The target is a DUF721 domain-containing protein from Cryptobacteroides, and the sequence shown may be just one domain of it. Its binding site is mostly helical, mixing small and hydrophobic residues with polar and charged ones. The binder is a nanobody, numbered sequentially rather than by an antibody scheme.

Target sequence: MKMSKIIDRADAVQMDHLVKGFIREMQIAAGLDSQLVREAWDKASGAGAYTLGCSYRNGRLYVSISTSVQRSRLLLQKRSIMNEINRILSYDSLFTGKADGTPPVTDIIMK

Starting nanobody: QVQLQESGGGLVQPGGSLRLSCAASGTTFSSYQMGWYRQAPGKERELVASITYAGVILYAESVEGRFTISRDNVKNTLYLQMNSLKPEDTAMYYCRDFSTNSWGQGTQVTVSS

In silico complex, binder last:
Amino acid sequence: MKMSKIIDRADAVQMDHLVKGFIREMQIAAGLDSQLVREAWDKASGAGAYTLGCSYRNGRLYVSISTSVQRSRLLLQKRSIMNEINRILSYDSLFTGKADGTPPVTDIIMK
Amino acid sequence: QVQLQESGGGLVQPGGSLRLSCAASGTTFSSYQMGWYRQAPGKERELVASITYAGVILYAESVEGRFTISRDNVKNTLYLQMNSLKPEDTAMYYCRDFSTNSWGQGTQVTVSS
């Protein structure tokens, strides 16, 4: 008995589920990395209590600081803060950032 | 375990100066932040100044320009230089290690004429 096999719709449905599962895992990993970057910001800057908002994308850390006096002080120390953030992240086993020697945070935008 | 011992408090006249010290013992080499807090009678404990491992310094607005925080990493000692003291600076002053959430017993600062 000889049969020709035709690719069925079950393979396409399985591929769709795999793609959706992969996207969910990438979103979870990105969310965890963003939380680790926020924690590194708090430790490096000491300004957690003055930080109204914090987001991280494309190597940029965006922080909103509650007072202009504290924002000005933090801006003067931006390089030191950024270096310490990247040092903290380099030793964090849960952080999935770049492994090619590129620092995870390349700029801090303070508003 | 980190143990913190404050010293340098005392009675001083308005306009005077004091230098507080906080000696840390145990494993404090990795503390990401240390700071000075104060608590006056009937008030909540408030952050006065902090310094991070990276050397980032923040001050409460009420002490800006009058107080200077510093850290000697060799001696594991945190300092607070307090100049131009005012009666409202009267409080118990506490040292804190943020990494272990450890507190010292405090040193009293009293500013009165």
């Amino acid at each position: 008995m000889k049969m020709s096999k035709i690719i069925d719709r079950a393979d396409a449905v399985q591929m769709d589920h795999l793609v959706k599962g992969f996207i969910r895992e990438m979103q979870i990993a990105a969310g965890l990395d963003s939380q680790l970057v926020r924690e590194a910001w708090d430790k490096a800057s000491g300004a957690g209590a003055y930080t109204l908002g914090c987001s991280y994308r494309n190597g940029r850390l965006y922080v909103s600081i509650s007072t202009s006096v504290q924002r000005s002080r933090l801006l003067l120390q931006k390089r030191s803060i950024m270096n310490e953030i990247n040092r903290i992240l380099s030793y964090d086993s849960l952080f999935t950032g770049k492994a090619d020697g590129t620092p995870p945070v390349t700029d801090i935008i303070m508003k | 375990q980190v143990q913190l011992q404050e010293s340098g408090g005392g009675l001083v006249q308005p306009g005077g100066s004091l230098r507080l010290s906080c000696a840390a013992s145990g494993t404090t080499f990795s503390s990401y932040q240390m700071g000075w807090y104060r608590q006056a009678p009937g008030k909540e404990r408030e952050l006065v100044a902090s310094i991070t491992y990276a050397g980032v310094i923040l001050y409460a607005e009420s002490v800006e320009g009058r107080f200077t925080i510093s850290r000697d990493n060799v001696k594991n000692t945190l300092y607070l230089q307090m100049n131009s003291l005012k009666p409202e600076d009267t409080a118990m002053y506490y040292c804190r290690d943020f990494s272990t959430n450890s507190w010292g017993q405090g040193t009293q600062v009293t500013v009165s004429s």

Every structure and binding outcome here comes from computation, not experiment. Each design applies one or more swaps to the current lead, the best design so far, and is compared with it. Initially, the nanobody binds in the model mainly through its CDR2 loop.

## Design 1: position 32

Y32N replaces a CDR1 tyrosine that rests against the target's Lys43. Following this swap, the complex is predicted to be less stable. Asn32 makes no lasting contact, probably because it lacks the reach and broad face that let a ring lie along a lysine's hydrocarbon stem. The starting design remains the current lead.

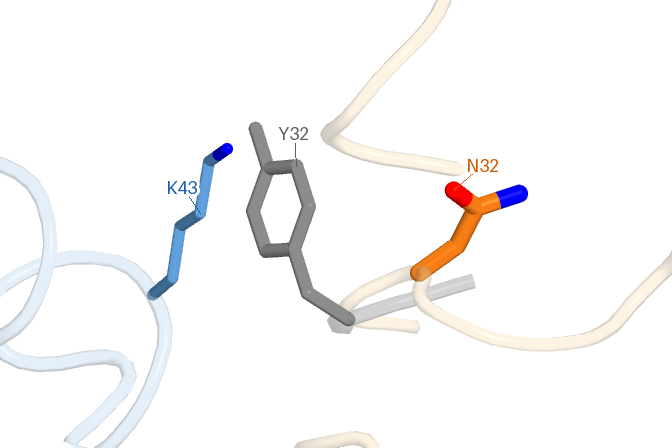
Y32N beside target Lys43, with the old side chain gray, the new one orange and target residues blue. In every panel, a dashed line is a polar contact in that particular model; the text goes by what most predictions agree on, which may be fewer bonds.

## Design 2: positions 50, 52 and 56

S50L+T52Y+V56L alters CDR2. Ser50 grazes the target's Gly46, Thr52 hydrogen-bonds to the Ala44 backbone and touches Ala44 and Ser45, and Val56 sits against Ser45, Gln77 and Ile81. The predicted binding outcome, relative to the current lead, is a large loss. No reliable bound arrangement emerges. All the swaps add bulk near the target's main chain, so crowding is plausible, though none can be singled out.

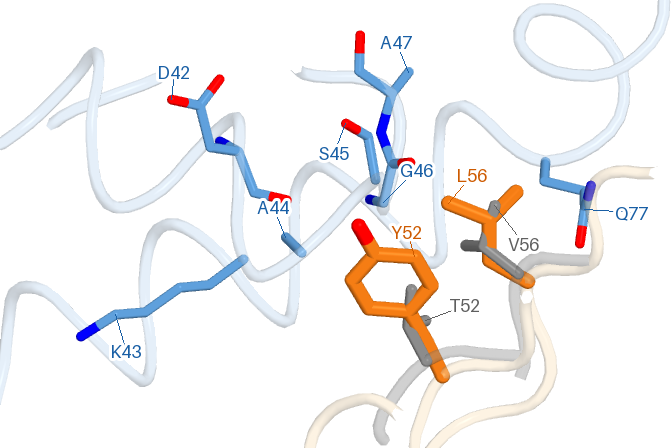
V56L and T52Y overlaid on the earlier pose, near target Ala44, Ser45 and Gln77.

## Design 3: positions 32 and 53

Y32F+Y53F removes the hydroxyls from Tyr32, which contacts the target's Lys43, and from CDR2's Tyr53, which brushes Glu84 and Arg87. This variant shows poorer predicted binding. Phe32 still meets Lys43 and Phe53 still skims Glu84, so the contacts explain little. One or both hydroxyls may suit these charged surroundings.

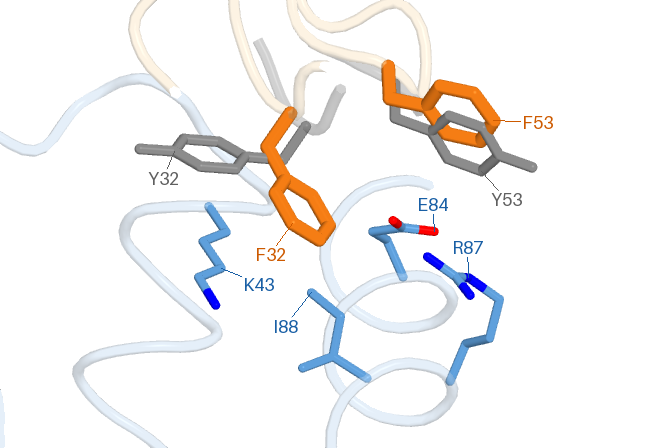
Y32F and Y53F with target Lys43, Glu84, Arg87 and Ile88.

## Design 4: positions 33 and 58

Q33D+L58Q changes CDR1's Gln33, lightly touching the target's Asp42 and Gly46, and CDR2's Leu58, nestled against Ala47, Tyr50, Arg73 and Leu74. The pair greatly weakens predicted binding, and the model cannot place the nanobody with confidence. Asp33 might repel the target's Asp42, while Gln58 would put a polar amide on a largely hydrophobic patch.

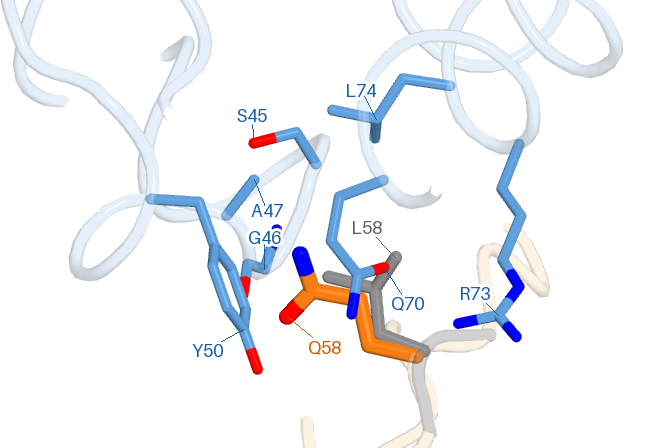
L58Q overlaid on the earlier pose, among target Ala47, Tyr50, Arg73 and Leu74.

## Design 5: position 58

L58H changes only that leucine, with its contacts to the target's Ala47, Tyr50, Arg73 and Leu74. Following the swap, the modelled complex is less stable. His58 instead hydrogen-bonds to the target's Ser45 backbone and leans on Gly46, while the nanobody's Tyr59 loses its backbone bond to target Gln70. The new polar contact apparently does not repay the lost hydrophobic packing.

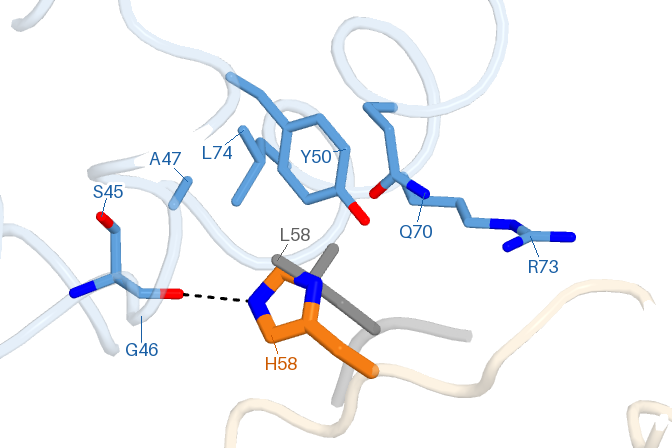
L58H with target Ser45, Gly46, Ala47, Tyr50 and Leu74.

## Design 6: position 56

V56Y puts an aromatic ring where valine meets the target's Ser45, Gln77 and Ile81. Against the current lead, the computed outcome is a large loss, with no dependable pose. Valine lies between separate stretches of the target chain, and that space is probably too tight for tyrosine.

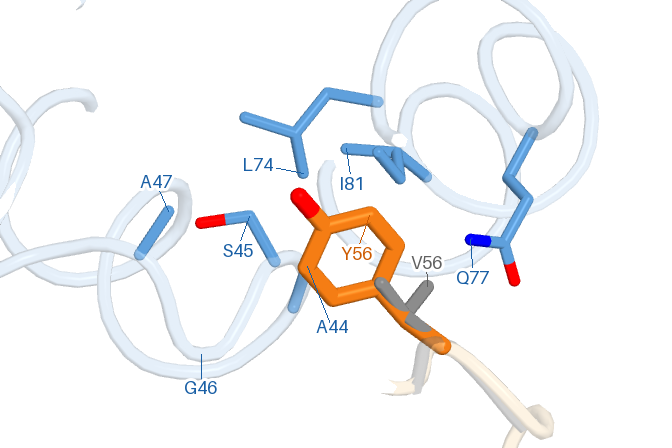
V56Y overlaid on the earlier pose, near target Ser45, Gln77 and Ile81.

## Design 7: position 59

Y59W replaces a CDR2 tyrosine whose backbone hydrogen-bonds to the target's Gln70. The variant shows better predicted binding. Trp59 keeps that bond, adds a backbone bond to the target's Arg73 and packs against it. A broad indole ring suits arginine's flat, positively charged end, which may explain the gain. This design becomes the current lead.

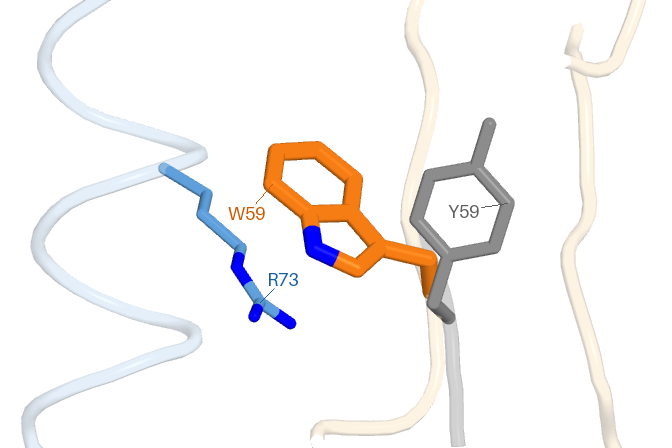
Y59W beside target Arg73.

## Design 8: positions 33 and 55

Q33V+G55D changes Gln33, which in the current lead touches the target's Gly46 and hydrogen-bonds to its backbone, and CDR2's Gly55, which grazes Gln77. Together the swaps improve predicted binding. Val33 gives up the bond but packs against the target's Lys43 and Gly46, while Asp55 stays marginal. Elsewhere, the nanobody's Tyr32 now reaches target Ile88, and its Tyr53 reaches target Arg87. A compact residue at 33 may let the loops settle closer, but the swaps are not tested separately. Both carry forward.

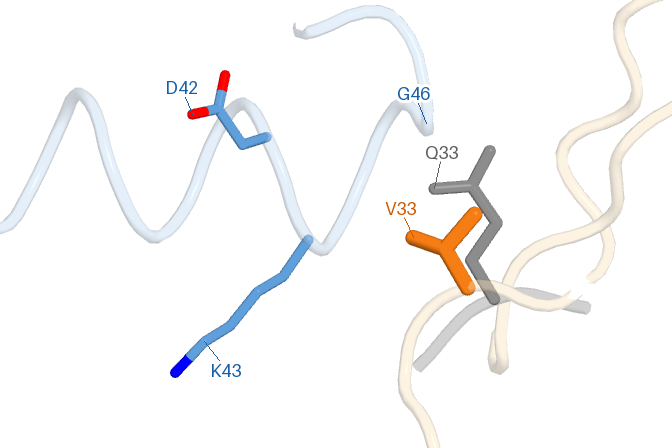
Q33V with target Asp42, Lys43 and Gly46.

## Design 9: positions 53, 56 and 57

Y53W+V56F+I57R involves Tyr53 on the target's Arg87, Val56 on Ser45, Gln77 and Ile81, and Ile57, whose backbone bonds to Gln77. Following these swaps, the complex is predicted to be far less stable, and no convincing pose is found. Phe56 is a natural suspect given V56Y, although the other swaps may contribute.

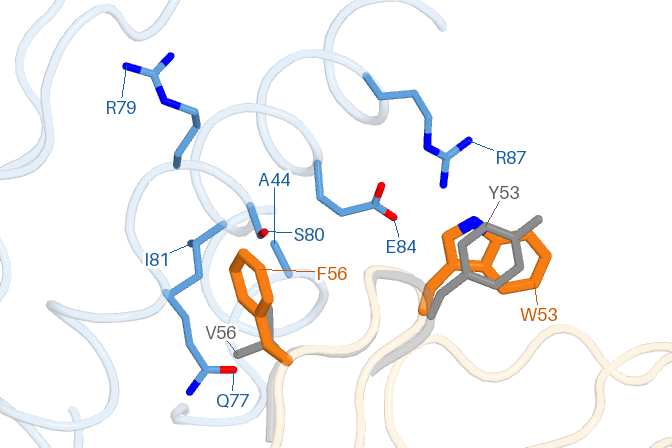
V56F and Y53W overlaid on the earlier pose, near target Gln77, Ile81, Glu84 and Arg87.

## Design 10: positions 50 and 55

S50I+D55E alters residues with only glancing contacts, Ser50 with the target's Gly46 and Asp55 with Gln77. The predicted outcome against the current lead is a large loss, again without a trustworthy pose. As in design 2, a bulky side chain at 50 may lack room, but neither design isolates it.

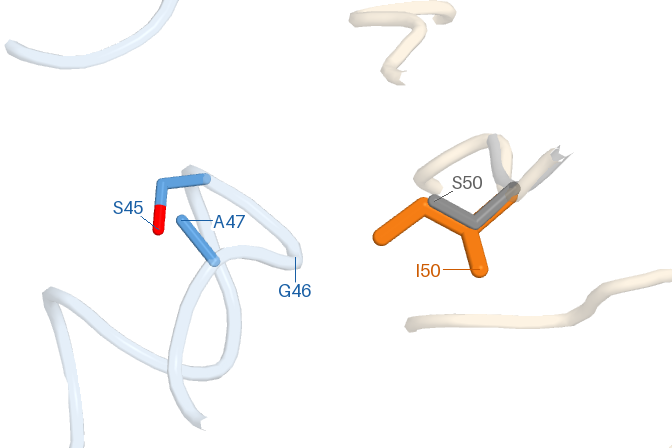
S50I overlaid on the earlier pose, near target Ser45, Gly46 and Ala47.

## Design 11: position 28

T28S trims a CDR1 threonine that has no persistent contact with the target. The variant shows essentially unchanged predicted binding. Ser28 also stays clear of the target, as one might expect of a conservative swap outside the interface. The current lead keeps Thr28.

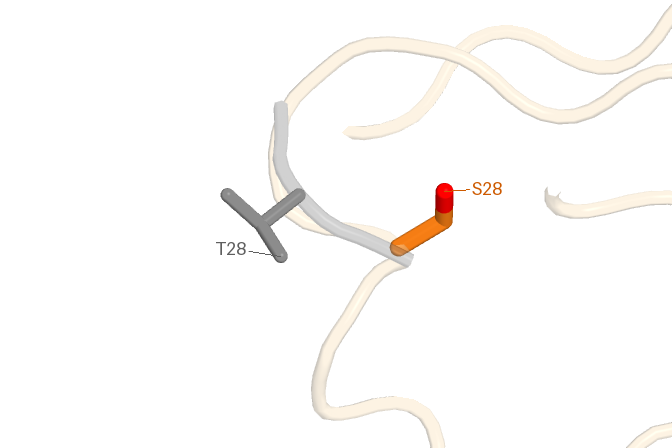
T28S, with the old binder overlaid on the new pose and no target residue close enough to draw.

## Design 12: positions 53, 57 and 98

Y53H+I57L+F98H changes Tyr53, resting on the target's Arg87, Ile57, backbone-bonded to Gln77, and CDR3's Phe98, which has no regular target contact. The combination improves predicted binding. His53 trades packing on Arg87 for a hydrogen bond to the target's Glu84, Leu57 keeps the backbone bond, and His98 stays out of contact. Histidine can donate a hydrogen bond to a carboxylate, an appealing explanation that no single swap confirms. All three enter the current lead.

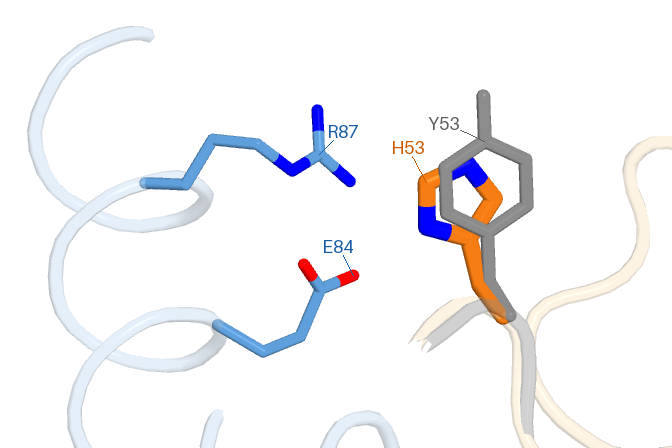
Y53H with target Glu84 and Arg87.

## Design 13: positions 57 and 58

L57K+L58G replaces Leu57, backbone-bonded to the target's Gln77, and Leu58, now lying against Ala47, Tyr50, Gln70 and Leu74. Following these swaps, the computed complex is much less stable, with no well-defined pose. Glycine probably leaves the hydrophobic patch uncovered and loosens the loop; the part played by Lys57 is unclear.

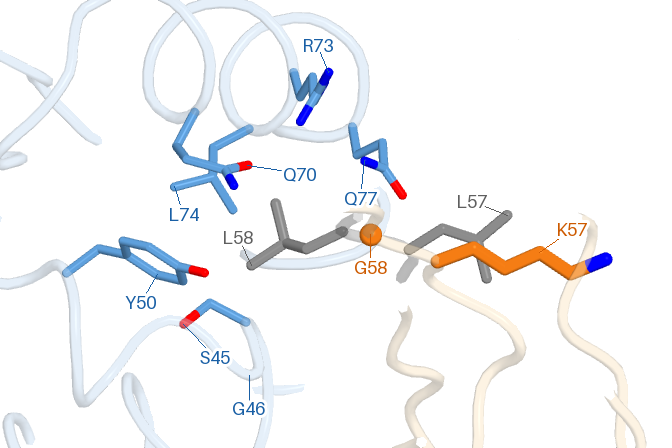
L58G and L57K overlaid on the earlier pose, near target Tyr50, Gln70, Leu74 and Gln77.

## Design 14: positions 56, 57 and 59

V56I+L57T+W59Y alters Val56, against the target's Ser45, Gln77 and Ile81, Leu57, bonded to Gln77, and Trp59, which engages Gln70 and Arg73. The modelled outcome, compared with the current lead, is a large loss. Ile56 shifts to the target's Ser80 and Ile81, Thr57 only skims Gln77, and Tyr59 retains just the Gln70 bond. The nanobody's Thr52 and His53 also lose their bonds to target Ala44 and Glu84. Besides undoing Y59W, these swaps seem to displace CDR2, perhaps through extra bulk at 56.

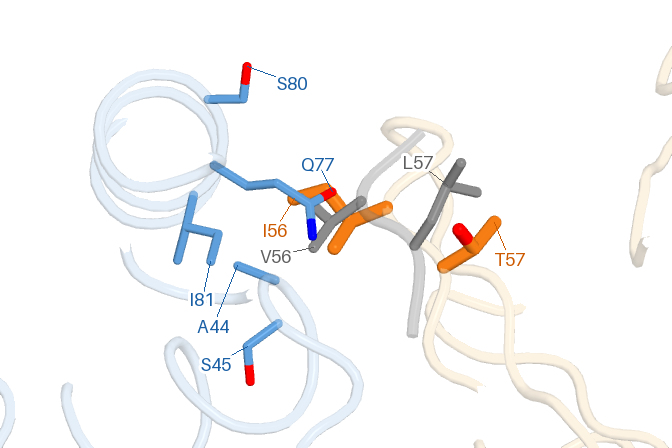
V56I and L57T with target Ser45, Gln77, Ser80 and Ile81.

## Design 15: position 54

A54Y enlarges a CDR2 alanine that touches the target's Glu84. The variant shows much poorer predicted binding. Tyr54 packs against Glu84 and Arg87 and hydrogen-bonds to the latter, but the nanobody's Thr52 loses its hold on target Ala44, and His53 its bond to Glu84. The ring probably props the loop away, gaining local contacts at its neighbors' expense.

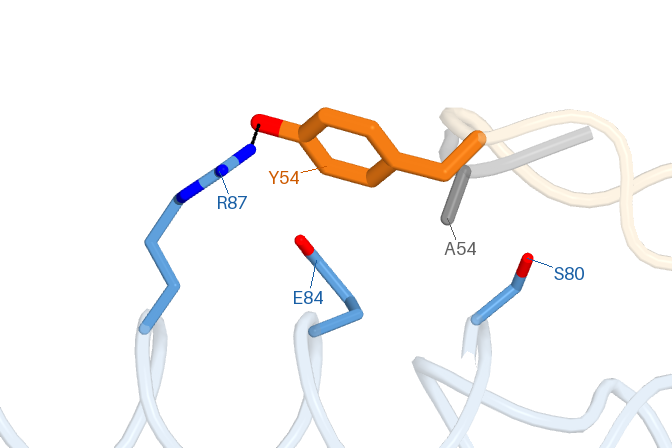
A54Y with target Ser80, Glu84 and Arg87.

## Design 16: positions 32, 52 and 58

Y32L+T52S+L58S shrinks Tyr32, on the target's Lys43 and Ile88, Thr52, on Ala44 and Ser45, and Leu58, on Ala47, Tyr50, Gln70 and Leu74. The combination sharply weakens predicted binding, leaving no credible pose. Packing is probably lost in several places at once, so the swaps' separate costs are unknown.

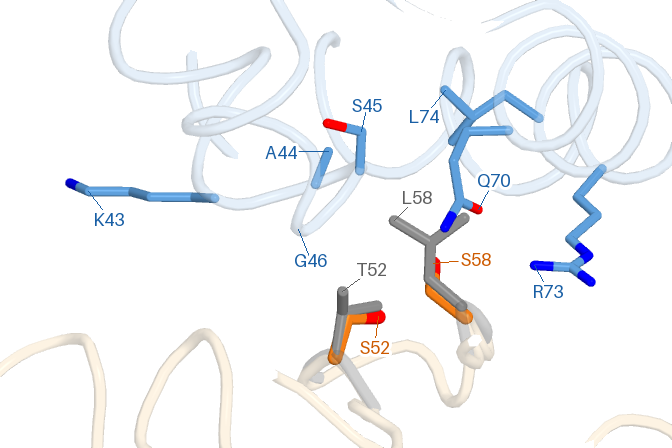
L58S and T52S overlaid on the earlier pose, near target Ala44, Ser45, Gln70 and Leu74.

## What this target wants

The best overall is design 12, carrying Q33V+Y53H+G55D+I57L+Y59W+F98H. It has a confidently modelled interface and is predicted to bind far better than the starting nanobody.

Final nanobody: QVQLQESGGGLVQPGGSLRLSCAASGTTFSSYVMGWYRQAPGKERELVASITHADVLLWAESVEGRFTISRDNVKNTLYLQMNSLKPEDTAMYYCRDHSTNSWGQGTQVTVSS

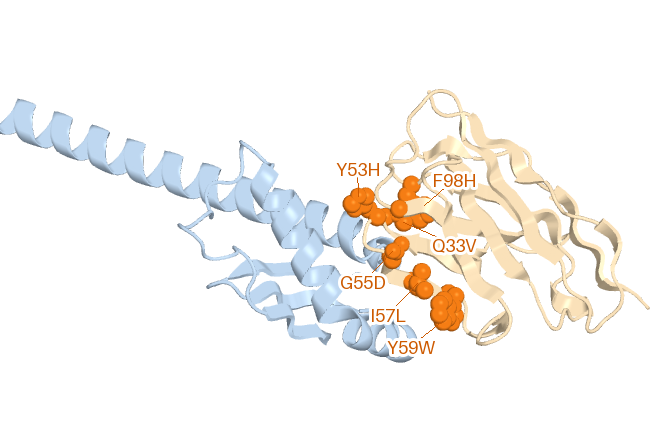
The final complex, with the target pale blue, the nanobody pale orange and side chains that differ from the start as orange spheres.

The predictions favor a closely fitting CDR2. Single swaps support small Ala54 by the target's Glu84, compact Val56 by Ile81, hydrophobic Leu58 against Ala47, Tyr50 and Leu74, and broad Trp59 on Arg73. In CDR1, they support Tyr32 on the target's Lys43.

With less certainty, they favor compact Val33 by the target's Gly46, small Ser50, Thr52 bonded to the Ala44 backbone, and a hydrogen-bond donor at 53 facing Glu84. The backbones at 57 and 59 hold the target's Gln77, Gln70 and Arg73. From the framework, Leu47 touches target Tyr50, Glu61 touches Val69 and Glu64 forms a salt bridge with Arg73, though none of these is varied.

The predictions argue against extra bulk at 54 and 56, and more tentatively at 50 and 52, and against polar or tiny residues at 58. Here, a new hydrogen bond appears not to pay if it costs the loop its existing fit.